Variants of a nanobody against a YcfA-like protein

The target was a YcfA-like protein from Methanothermobacter. The site comprised its N-terminal loop, the adjoining faces of its helices and its C-terminus, a surface that mixed hydrophobic side chains with mostly basic charged ones. All structures and outcomes described here were computed, and none was tested experimentally.

Target sequence: MTGRIPPLSGVEVCKALQRDGFKNAGGKGSHRKLKKVDNEVRVVIVPLHDEIAPKTLNSILKQAKITRERFLELLK

Starting nanobody sequence: QLQLVETGGGLVKPGGSLRLSCVVSGFTIRDSIMAWVRQAPGKELEWVSSIIPKHGRTYYEDSVKGRFTISTDNAKNTLYLQMSSLKPEDTAVYYCARVLYIDEDGELKYGHWGQGTQVTVSS

This is the structural model for those sequences.
């Protein structure tokens, strides 16, 4: 049996990314820029909506180079 | 030996209150994302509320905001749903569920469910 959970908020997505070592790098009112520097520079833009669309979440995870499994662990 | 057991359902008049409980064994709710979902007769499963206990984050479907409160007792490994101002449209079987994965479309998906507890709101 499966059911839908509503998309996460942009704030929650940002918090999960920060747990992976991303840091605030600015942004304008409706979005936040996060940046992580290791062997490369990764920049991710997160809309601060109350509900992030699933396709938007996939795009954010791709930019961050985080698997869906890793992201779920970061949410917990 | 994962087990989720919902209790606390029953028949209640409109405007009444009920408290649902979900006792969990086999995993730790503090380390999980937990939800209440419901299925009314002839309808699809509907998400009601979620909680991320470690971070104290709660989420509610619009029609239950202000009437329902999700909470946990991590020491008892138990999830709760306090329901107030109940309406006939809240009539459903209520299930406790654990989020297990994010699918390829980016949607959070349940992987473990209880057997459900019936809530009937009728005059």
């Amino acid at each position: 049996m499966t059911g839908r959970i509503p998309p996460l908020s942009g704030v929650e997505v940002c918090k999960a990314l920060q747990r992976d070592g991303f840091k605030n790098a600015g942004g304008k009112g409706s979005h936040r820029k996060l940046k992580k520097v290791d062997n490369e520079v990764r920049v991710v833009i997160v809309p601060l909506h109350d509900e992030i669309a699933p396709k938007t979440l996939n795009s954010i995870l791709k930019q961050a180079k985080i698997t869906r499994e890793r992201f779920l662990e970061l949410l917990k | 030996q994962l087990q989720l057991v919902e209790t606390g359902g029953g028949l209640v008049k409109p405007g009444g209150s009920l408290r649902l409980s979900c006792v969990v064994s086999g995993f730790t709710i503090r380390d999980s994302i937990m939800a209440w979902v419901r299925q009314a007769p002839g309808k699809e499963l509907e998400w009601v509320s979620s909680i991320i206990p470690k971070h104290g984050r709660t989420y509610y479907e619009d029609s239950v905001k202000g009437r329902f409160t999700i909470s946990t007792d991590n020491a008892k490994n138990t999830l709760y749903l306090q329901m107030s101002s109940l309406k006939p449209e809240d009539t459903a079987v209520y299930y406790c569920a654990r989020v297990l994965y994010i699918d390829e479309d980016g949607e959070l998906k349940y992987g473990h469910w209880g057997q459900g507890t019936q809530v009937t709101v009728s005059s």

Residues were numbered sequentially along each chain, without an antibody numbering scheme. Initially, the binder's CDR1 lay against target Leu75 and Lys76, and CDR2 reached from there to Glu12, Lys15 and Arg19. CDR3 extended across the target's N-terminal loop, Pro54, Asn58, Arg68 and Leu72. Each design was made by mutating the best binder so far, the incumbent, and was compared with it.

Mutating aspartate 103 to asparagine in CDR3 increased predicted affinity, and this design became the incumbent. Both residues hydrogen-bonded to target Arg68 through the backbone. The mutation removed a negative charge while preserving size, but the contacts did not explain the gain.

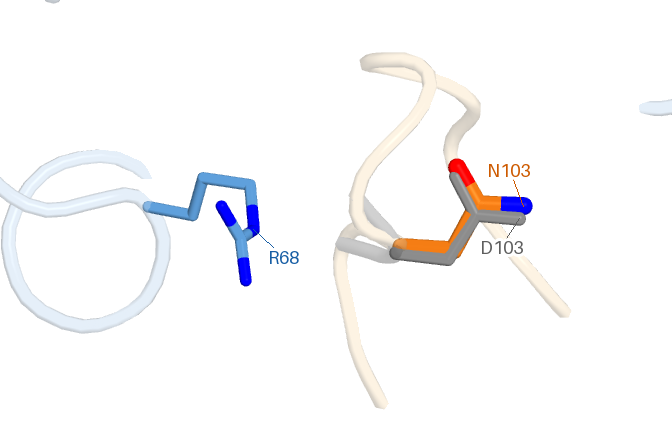
Aspartate 103 to asparagine beside target Arg68, with the old side chain gray, the new one orange and target residues blue. Only one of the repeated predictions is pictured each time, with dashes for its possible hydrogen bonds; the text follows the consensus of the predictions, so the two can differ.

A design combining isoleucine 33 to tryptophan in CDR1 with glutamate 104 to tryptophan in CDR3 was far inferior by the score. Ile33 had packed against target Leu75 and Lys76, and the Glu104 backbone had bonded to target Asn58. The variant could not be placed reliably on the target. Either bulky ring may have been responsible.

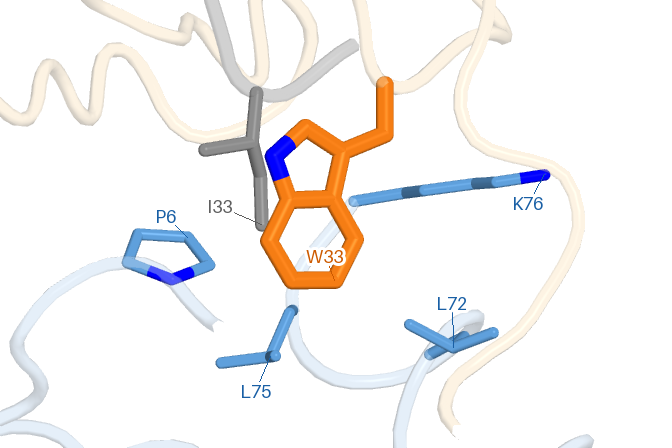
Isoleucine 33 to tryptophan, with target Pro6, Leu72, Leu75 and Lys76.

With glutamate 104 to glutamine and glutamate 107 to tyrosine, both in CDR3, predicted affinity decreased. Gln104 kept the backbone bond to target Asn58 and added packing against Arg68. Tyr107 touched only target Pro54, whereas the glutamate had also reached Ile5. Removing two negative charges near a basic surface may have contributed.

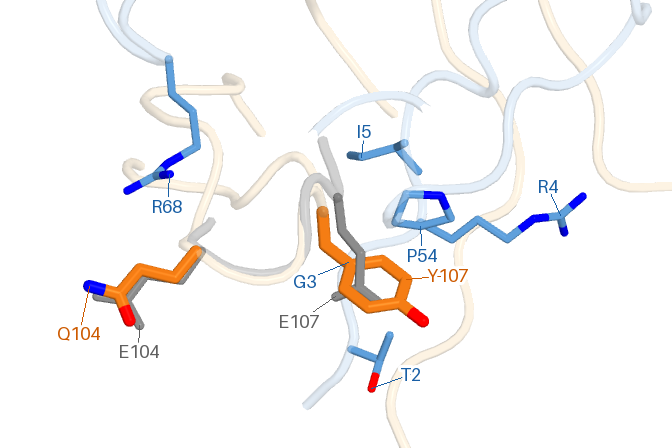
Glutamate 104 to glutamine and glutamate 107 to tyrosine, with target Arg4, Ile5, Pro54 and Arg68.

Histidine 55 to tyrosine in CDR2, together with isoleucine 102 to glutamate in CDR3, was expected to reduce affinity greatly. His55 had hydrogen-bonded to target Arg19 and the Lys76 backbone, while Ile102 had rested against target Arg68 and Leu72. No dependable complex was obtained, so crowding at 55 and a charge in the nonpolar contact at 102 remained only possible causes.

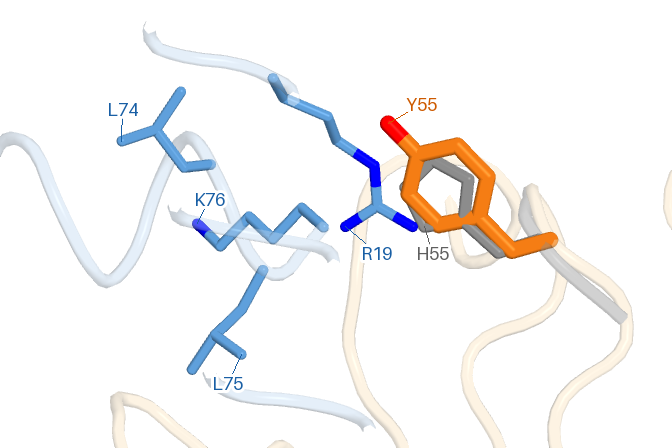
Histidine 55 to tyrosine, overlaid on the incumbent's pose, with target Arg19, Leu74, Leu75 and Lys76.

A design combining aspartate 31 to glutamine in CDR1 with isoleucine 52 to tyrosine in CDR2 was superior by the score and became the incumbent. Residue 31 only grazed target Lys76 in either form. Residue 52 exchanged its contact with target Lys76 for packing against Glu12 and Leu75, suggesting that the ring bridged two helices. Elsewhere, binder Val99 replaced Trp47 against target Pro6.

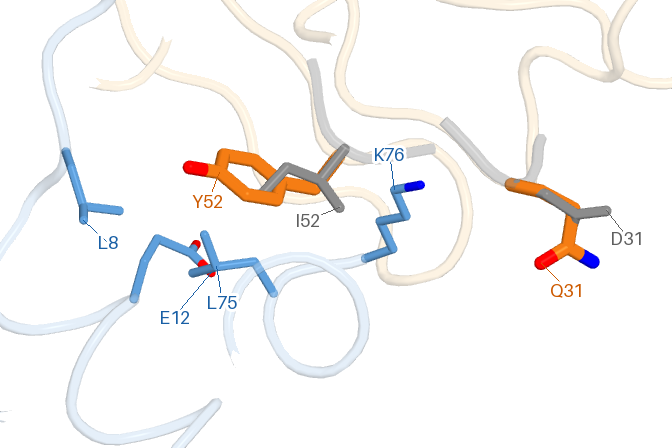
Isoleucine 52 to tyrosine and aspartate 31 to glutamine, with target Leu8, Glu12, Leu75 and Lys76.

Mutating valine 99 to tryptophan in CDR3 decreased predicted affinity. The larger side chain still met only target Pro6. Although new contacts formed elsewhere, binder His55 lost its hydrogen bond to target Arg19, and binder Ile102 left target Leu72 for Leu57. The added bulk probably shifted how the binder sat.

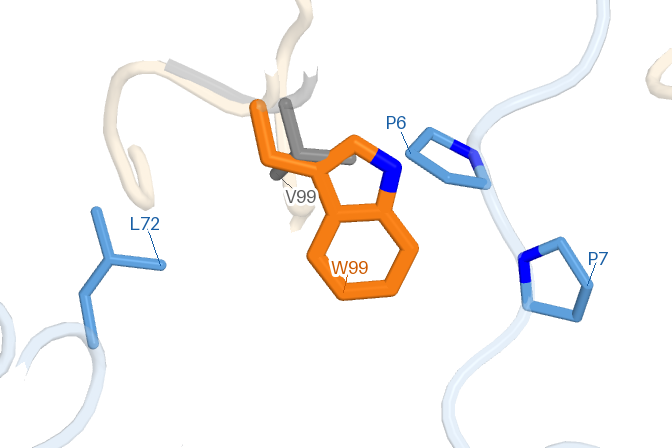
Valine 99 to tryptophan, with target Pro6, Pro7 and Leu72.

Tyrosine 52 to isoleucine, paired with leucine 100 to aspartate in CDR3, left predicted affinity about the same, and the incumbent was retained. Ile52 kept contact with target Glu12 but not Leu75, and binder Tyr59 lost its hydrogen bond to Glu12. Residue 100 hardly reached target Leu72 either way. The mutations could have been individually neutral or could have offset each other.

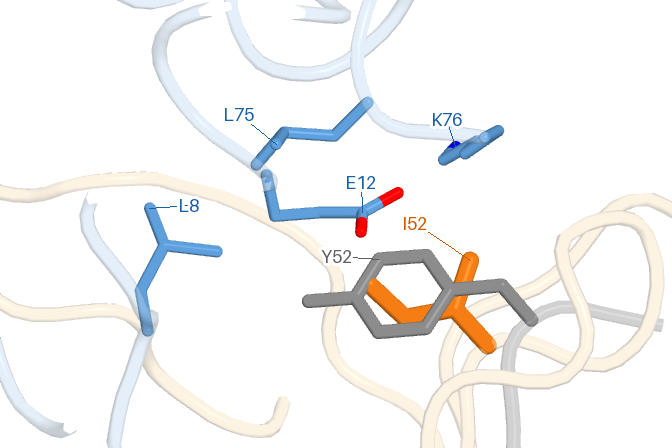
Tyrosine 52 to isoleucine, with target Leu8, Glu12, Leu75 and Lys76.

The design carrying tyrosine 52 to histidine was far inferior by the score. Histidine still lay against target Glu12 and formed hydrogen bonds to it and to the Leu75 backbone, but no longer packed against Leu75. The polar bonds apparently did not make up for the larger ring.

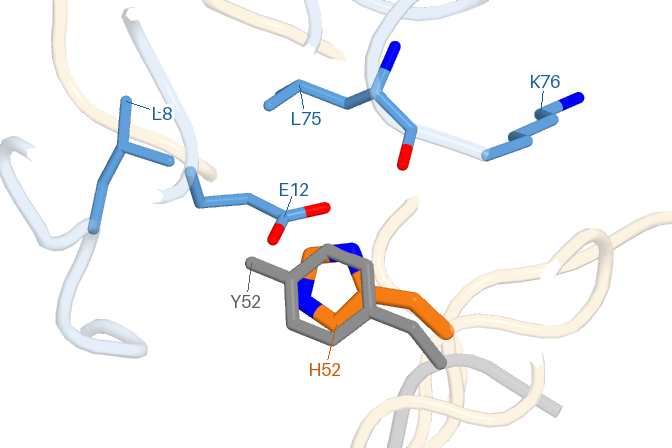
Tyrosine 52 to histidine, with target Leu8, Glu12, Leu75 and Lys76.

Changing tyrosine 59 to alanine in CDR2 sharply decreased predicted affinity. The tyrosine had both packed against and hydrogen-bonded to target Glu12, roles that a methyl group was unlikely to fill. This single mutation left the binding mode uncertain, suggesting that Tyr59 anchored CDR2.

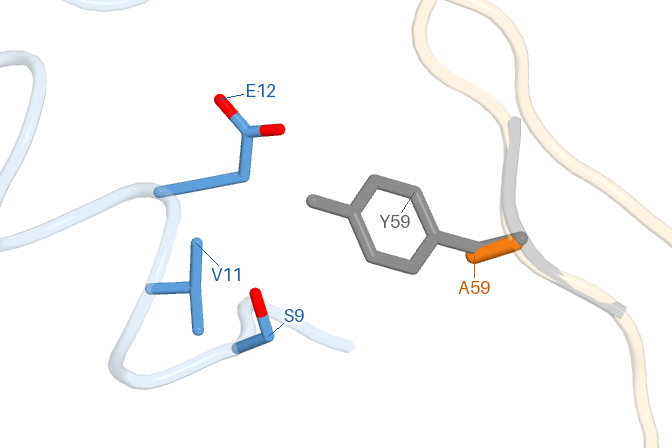
Tyrosine 59 to alanine, overlaid on the incumbent's pose, with target Ser9, Val11 and Glu12.

Tyrosine 52 to isoleucine with arginine 57 to asparagine, both in CDR2, was expected to reduce affinity substantially. Ile52 touched target Glu12 and Lys76 but lost Leu75. Asn57 replaced a salt bridge to target Glu12 with a hydrogen bond and removed a positive charge near Lys15 and Arg19. The loss could not be assigned to either mutation from this design alone.

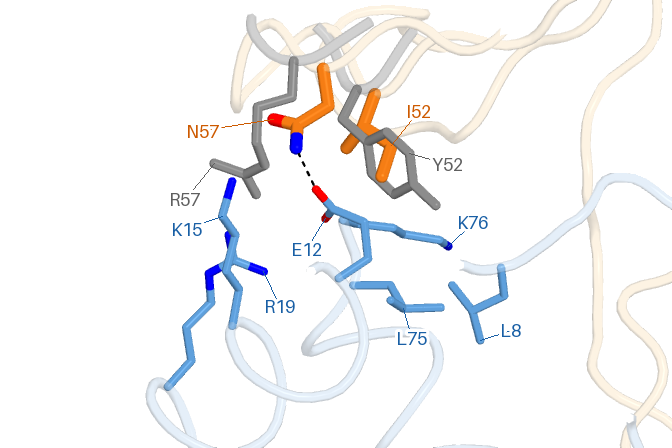
Arginine 57 to asparagine and tyrosine 52 to isoleucine, with target Glu12, Lys15, Arg19, Leu75 and Lys76.

On its own, tyrosine 52 to isoleucine greatly decreased predicted affinity. The side chain gave up target Glu12 and Leu75 for Lys76, supporting tyrosine as the source of the earlier gain. Because the same reversion had been tolerated alongside Asp100, that aspartate appeared to compensate, perhaps through longer-range attraction to the basic target.

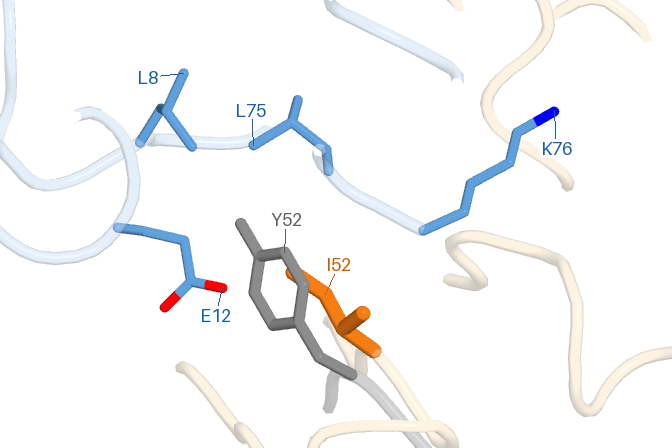
Tyrosine 52 to isoleucine, with target Leu8, Glu12, Leu75 and Lys76.

Mutating aspartate 105 to serine in CDR3 made little difference by the score and was not carried forward. Both residues bonded to target Asn58 through the backbone, which probably explained the tolerance. Binder Glu104 gained contact with target Arg68, while binder His55 lost its bond to target Arg19.

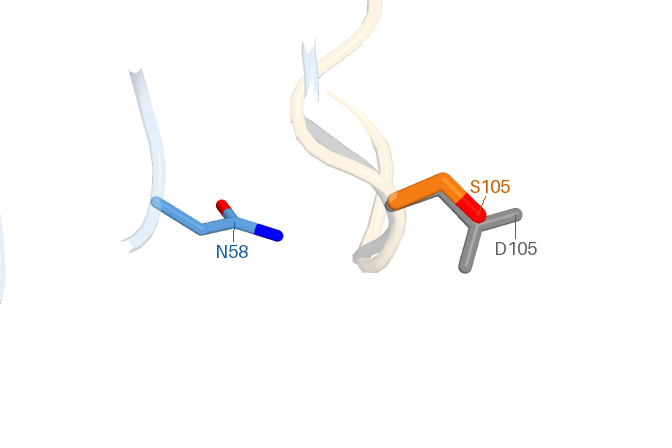
Aspartate 105 to serine, with target Asn58.

With isoleucine 33 to aspartate in CDR1 and lysine 109 to valine in CDR3, predicted affinity decreased steeply. Ile33 had covered target Leu75 and Lys76, and Lys109 had leaned on target Ile5. The variant had no convincing placement. A carboxylate beside target Leu75 or the shorter reach of valine could have been the cause.

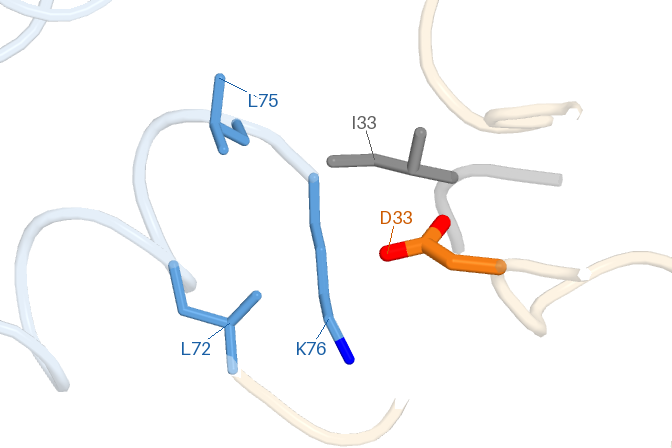
Isoleucine 33 to aspartate, with target Leu72, Leu75 and Lys76.

A design with valine 99 to leucine and lysine 109 to tryptophan was inferior by the score. Residue 99 moved from target Pro6 to Leu72, while residue 109 lost target Ile5 and merely brushed Met1. As with tryptophan at 99, binder His55 and Ile102 lost their respective interactions with target Arg19 and Leu72. This again suggested crowding at 99, although the mutations were not separated.

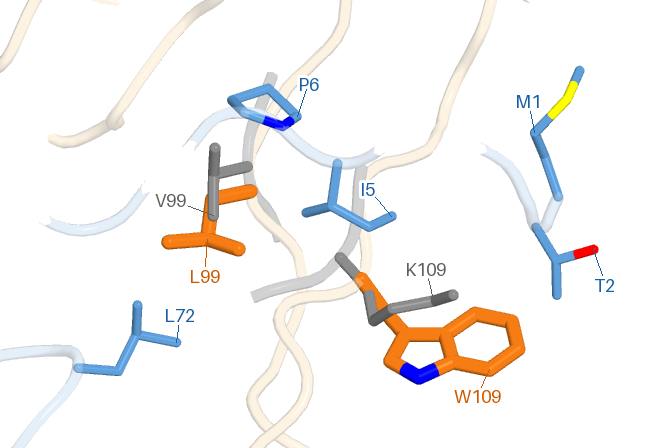
Valine 99 to leucine and lysine 109 to tryptophan, with target Met1, Ile5, Pro6 and Leu72.

Glycine 106 to alanine and glutamate 107 to leucine in CDR3 were together expected to reduce affinity greatly. Ala106 packed against target Pro54 and Leu57, which glycine had only skimmed, and Leu107 kept target Ile5 and Pro54. However, the backbone bonds from binder residues 102, 104 and 105 to target Arg68 and Asn58 disappeared. The loop may have needed glycine's small size or flexibility, though the lost charge could also have mattered.

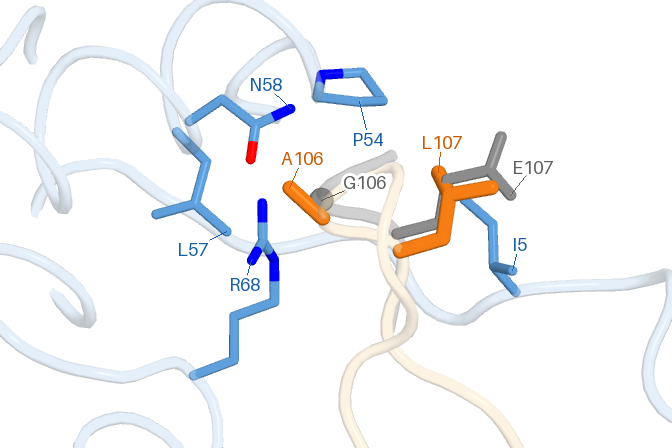
Glycine 106 to alanine and glutamate 107 to leucine, with target Ile5, Pro54, Leu57, Asn58 and Arg68.

Combining isoleucine 102 to methionine with glutamate 104 to tyrosine gave a design far inferior by the score. Ile102 had packed against target Arg68 and Leu72, and the two positions had made backbone bonds to Arg68 and Asn58, respectively. The new complex was too uncertain to interpret. Loss of either the branched side chain or the acid may have unsettled CDR3.

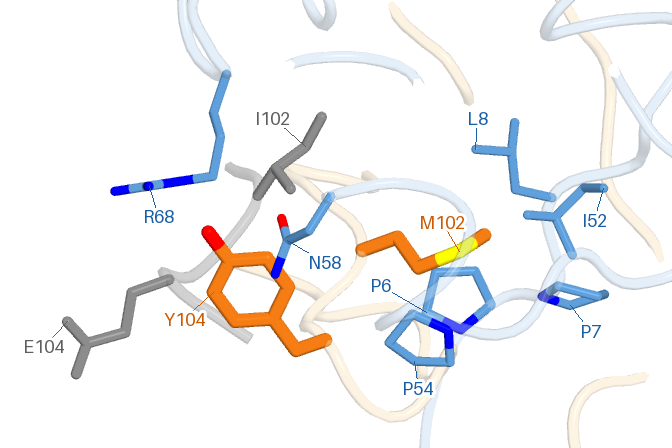
Isoleucine 102 to methionine and glutamate 104 to tyrosine, overlaid on the incumbent's pose, with target Pro6, Leu8, Pro54, Asn58 and Arg68.

Arginine 57 to asparagine with leucine 100 to aspartate was expected to enhance affinity, and this design became the incumbent. Asn57 held target Glu12 by a hydrogen bond instead of a salt bridge, plausibly relieving repulsion from Lys15 and Arg19. Binder His55 gained a bond to target Glu12 and binder Tyr59 packed against target Ser9, although binder Tyr52 lost target Leu75. Asp100 remained marginal to target Leu72, but given its apparent earlier benefit, the gain could not be credited to Asn57 alone.

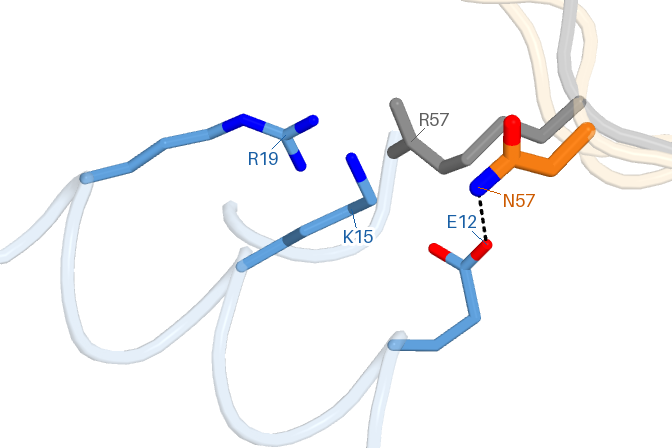
Arginine 57 to asparagine, with target Glu12, Lys15 and Arg19.

After mutation of leucine 108 to methionine in CDR3, predicted affinity was essentially unchanged, and leucine was kept. Both side chains lay against target Pro6 and Leu8, suggesting that this patch accepted either hydrophobic shape. Binder Tyr52 regained target Leu75 without evident benefit.

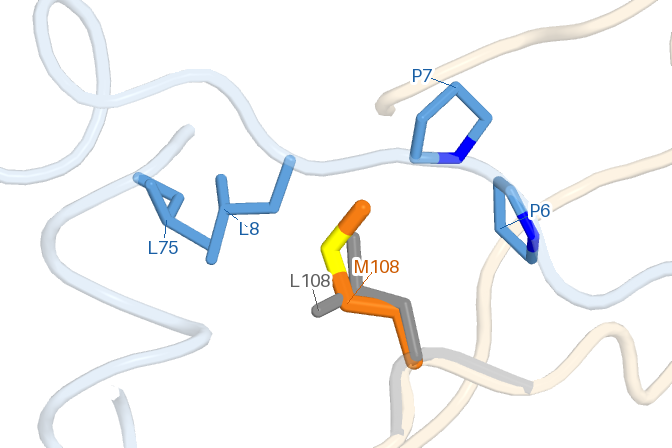
Leucine 108 to methionine, with target Pro6, Pro7, Leu8 and Leu75.

The best design overall carried aspartate 31 to glutamine, isoleucine 52 to tyrosine, arginine 57 to asparagine, leucine 100 to aspartate and aspartate 103 to asparagine. It was far superior to the start by the score, and its interface was predicted with confidence.

Final sequence: QLQLVETGGGLVKPGGSLRLSCVVSGFTIRQSIMAWVRQAPGKELEWVSSIYPKHGNTYYEDSVKGRFTISTDNAKNTLYLQMSSLKPEDTAVYYCARVDYINEDGELKYGHWGQGTQVTVSS

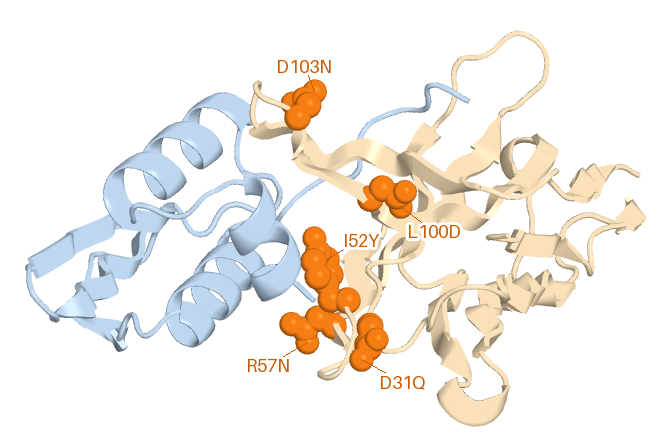
The final complex, with the target pale blue, the binder pale orange and side chains that differ from the start as orange spheres.

Overall, the predictions favored a CDR2 that surrounded target Glu12, with Tyr52 packing against it and His55, Asn57 and Tyr59 supplying hydrogen bonds. The two tyrosines had the clearest support from single mutations. The favored designs also kept aliphatic side chains on hydrophobic patches: Ile33 on target Leu75, a compact Val99 on Pro6, Ile102 on Phe71 and Leu72, and leucine or methionine at 108 on Pro6 and Leu8. Binder residues 102 to 105 held target Arg68 and Asn58 through the backbone, with asparagine preferred over aspartate at 103. Aspartate appeared useful at 100 despite making little contact.

The predictions disfavored smaller side chains at binder positions 52 and 59 and added bulk at 99. On the weaker evidence of paired mutations, they also argued against acids at 33 or 102, large aromatics at 33, 55, 104 or 109, and replacement of Gly106 or Glu107.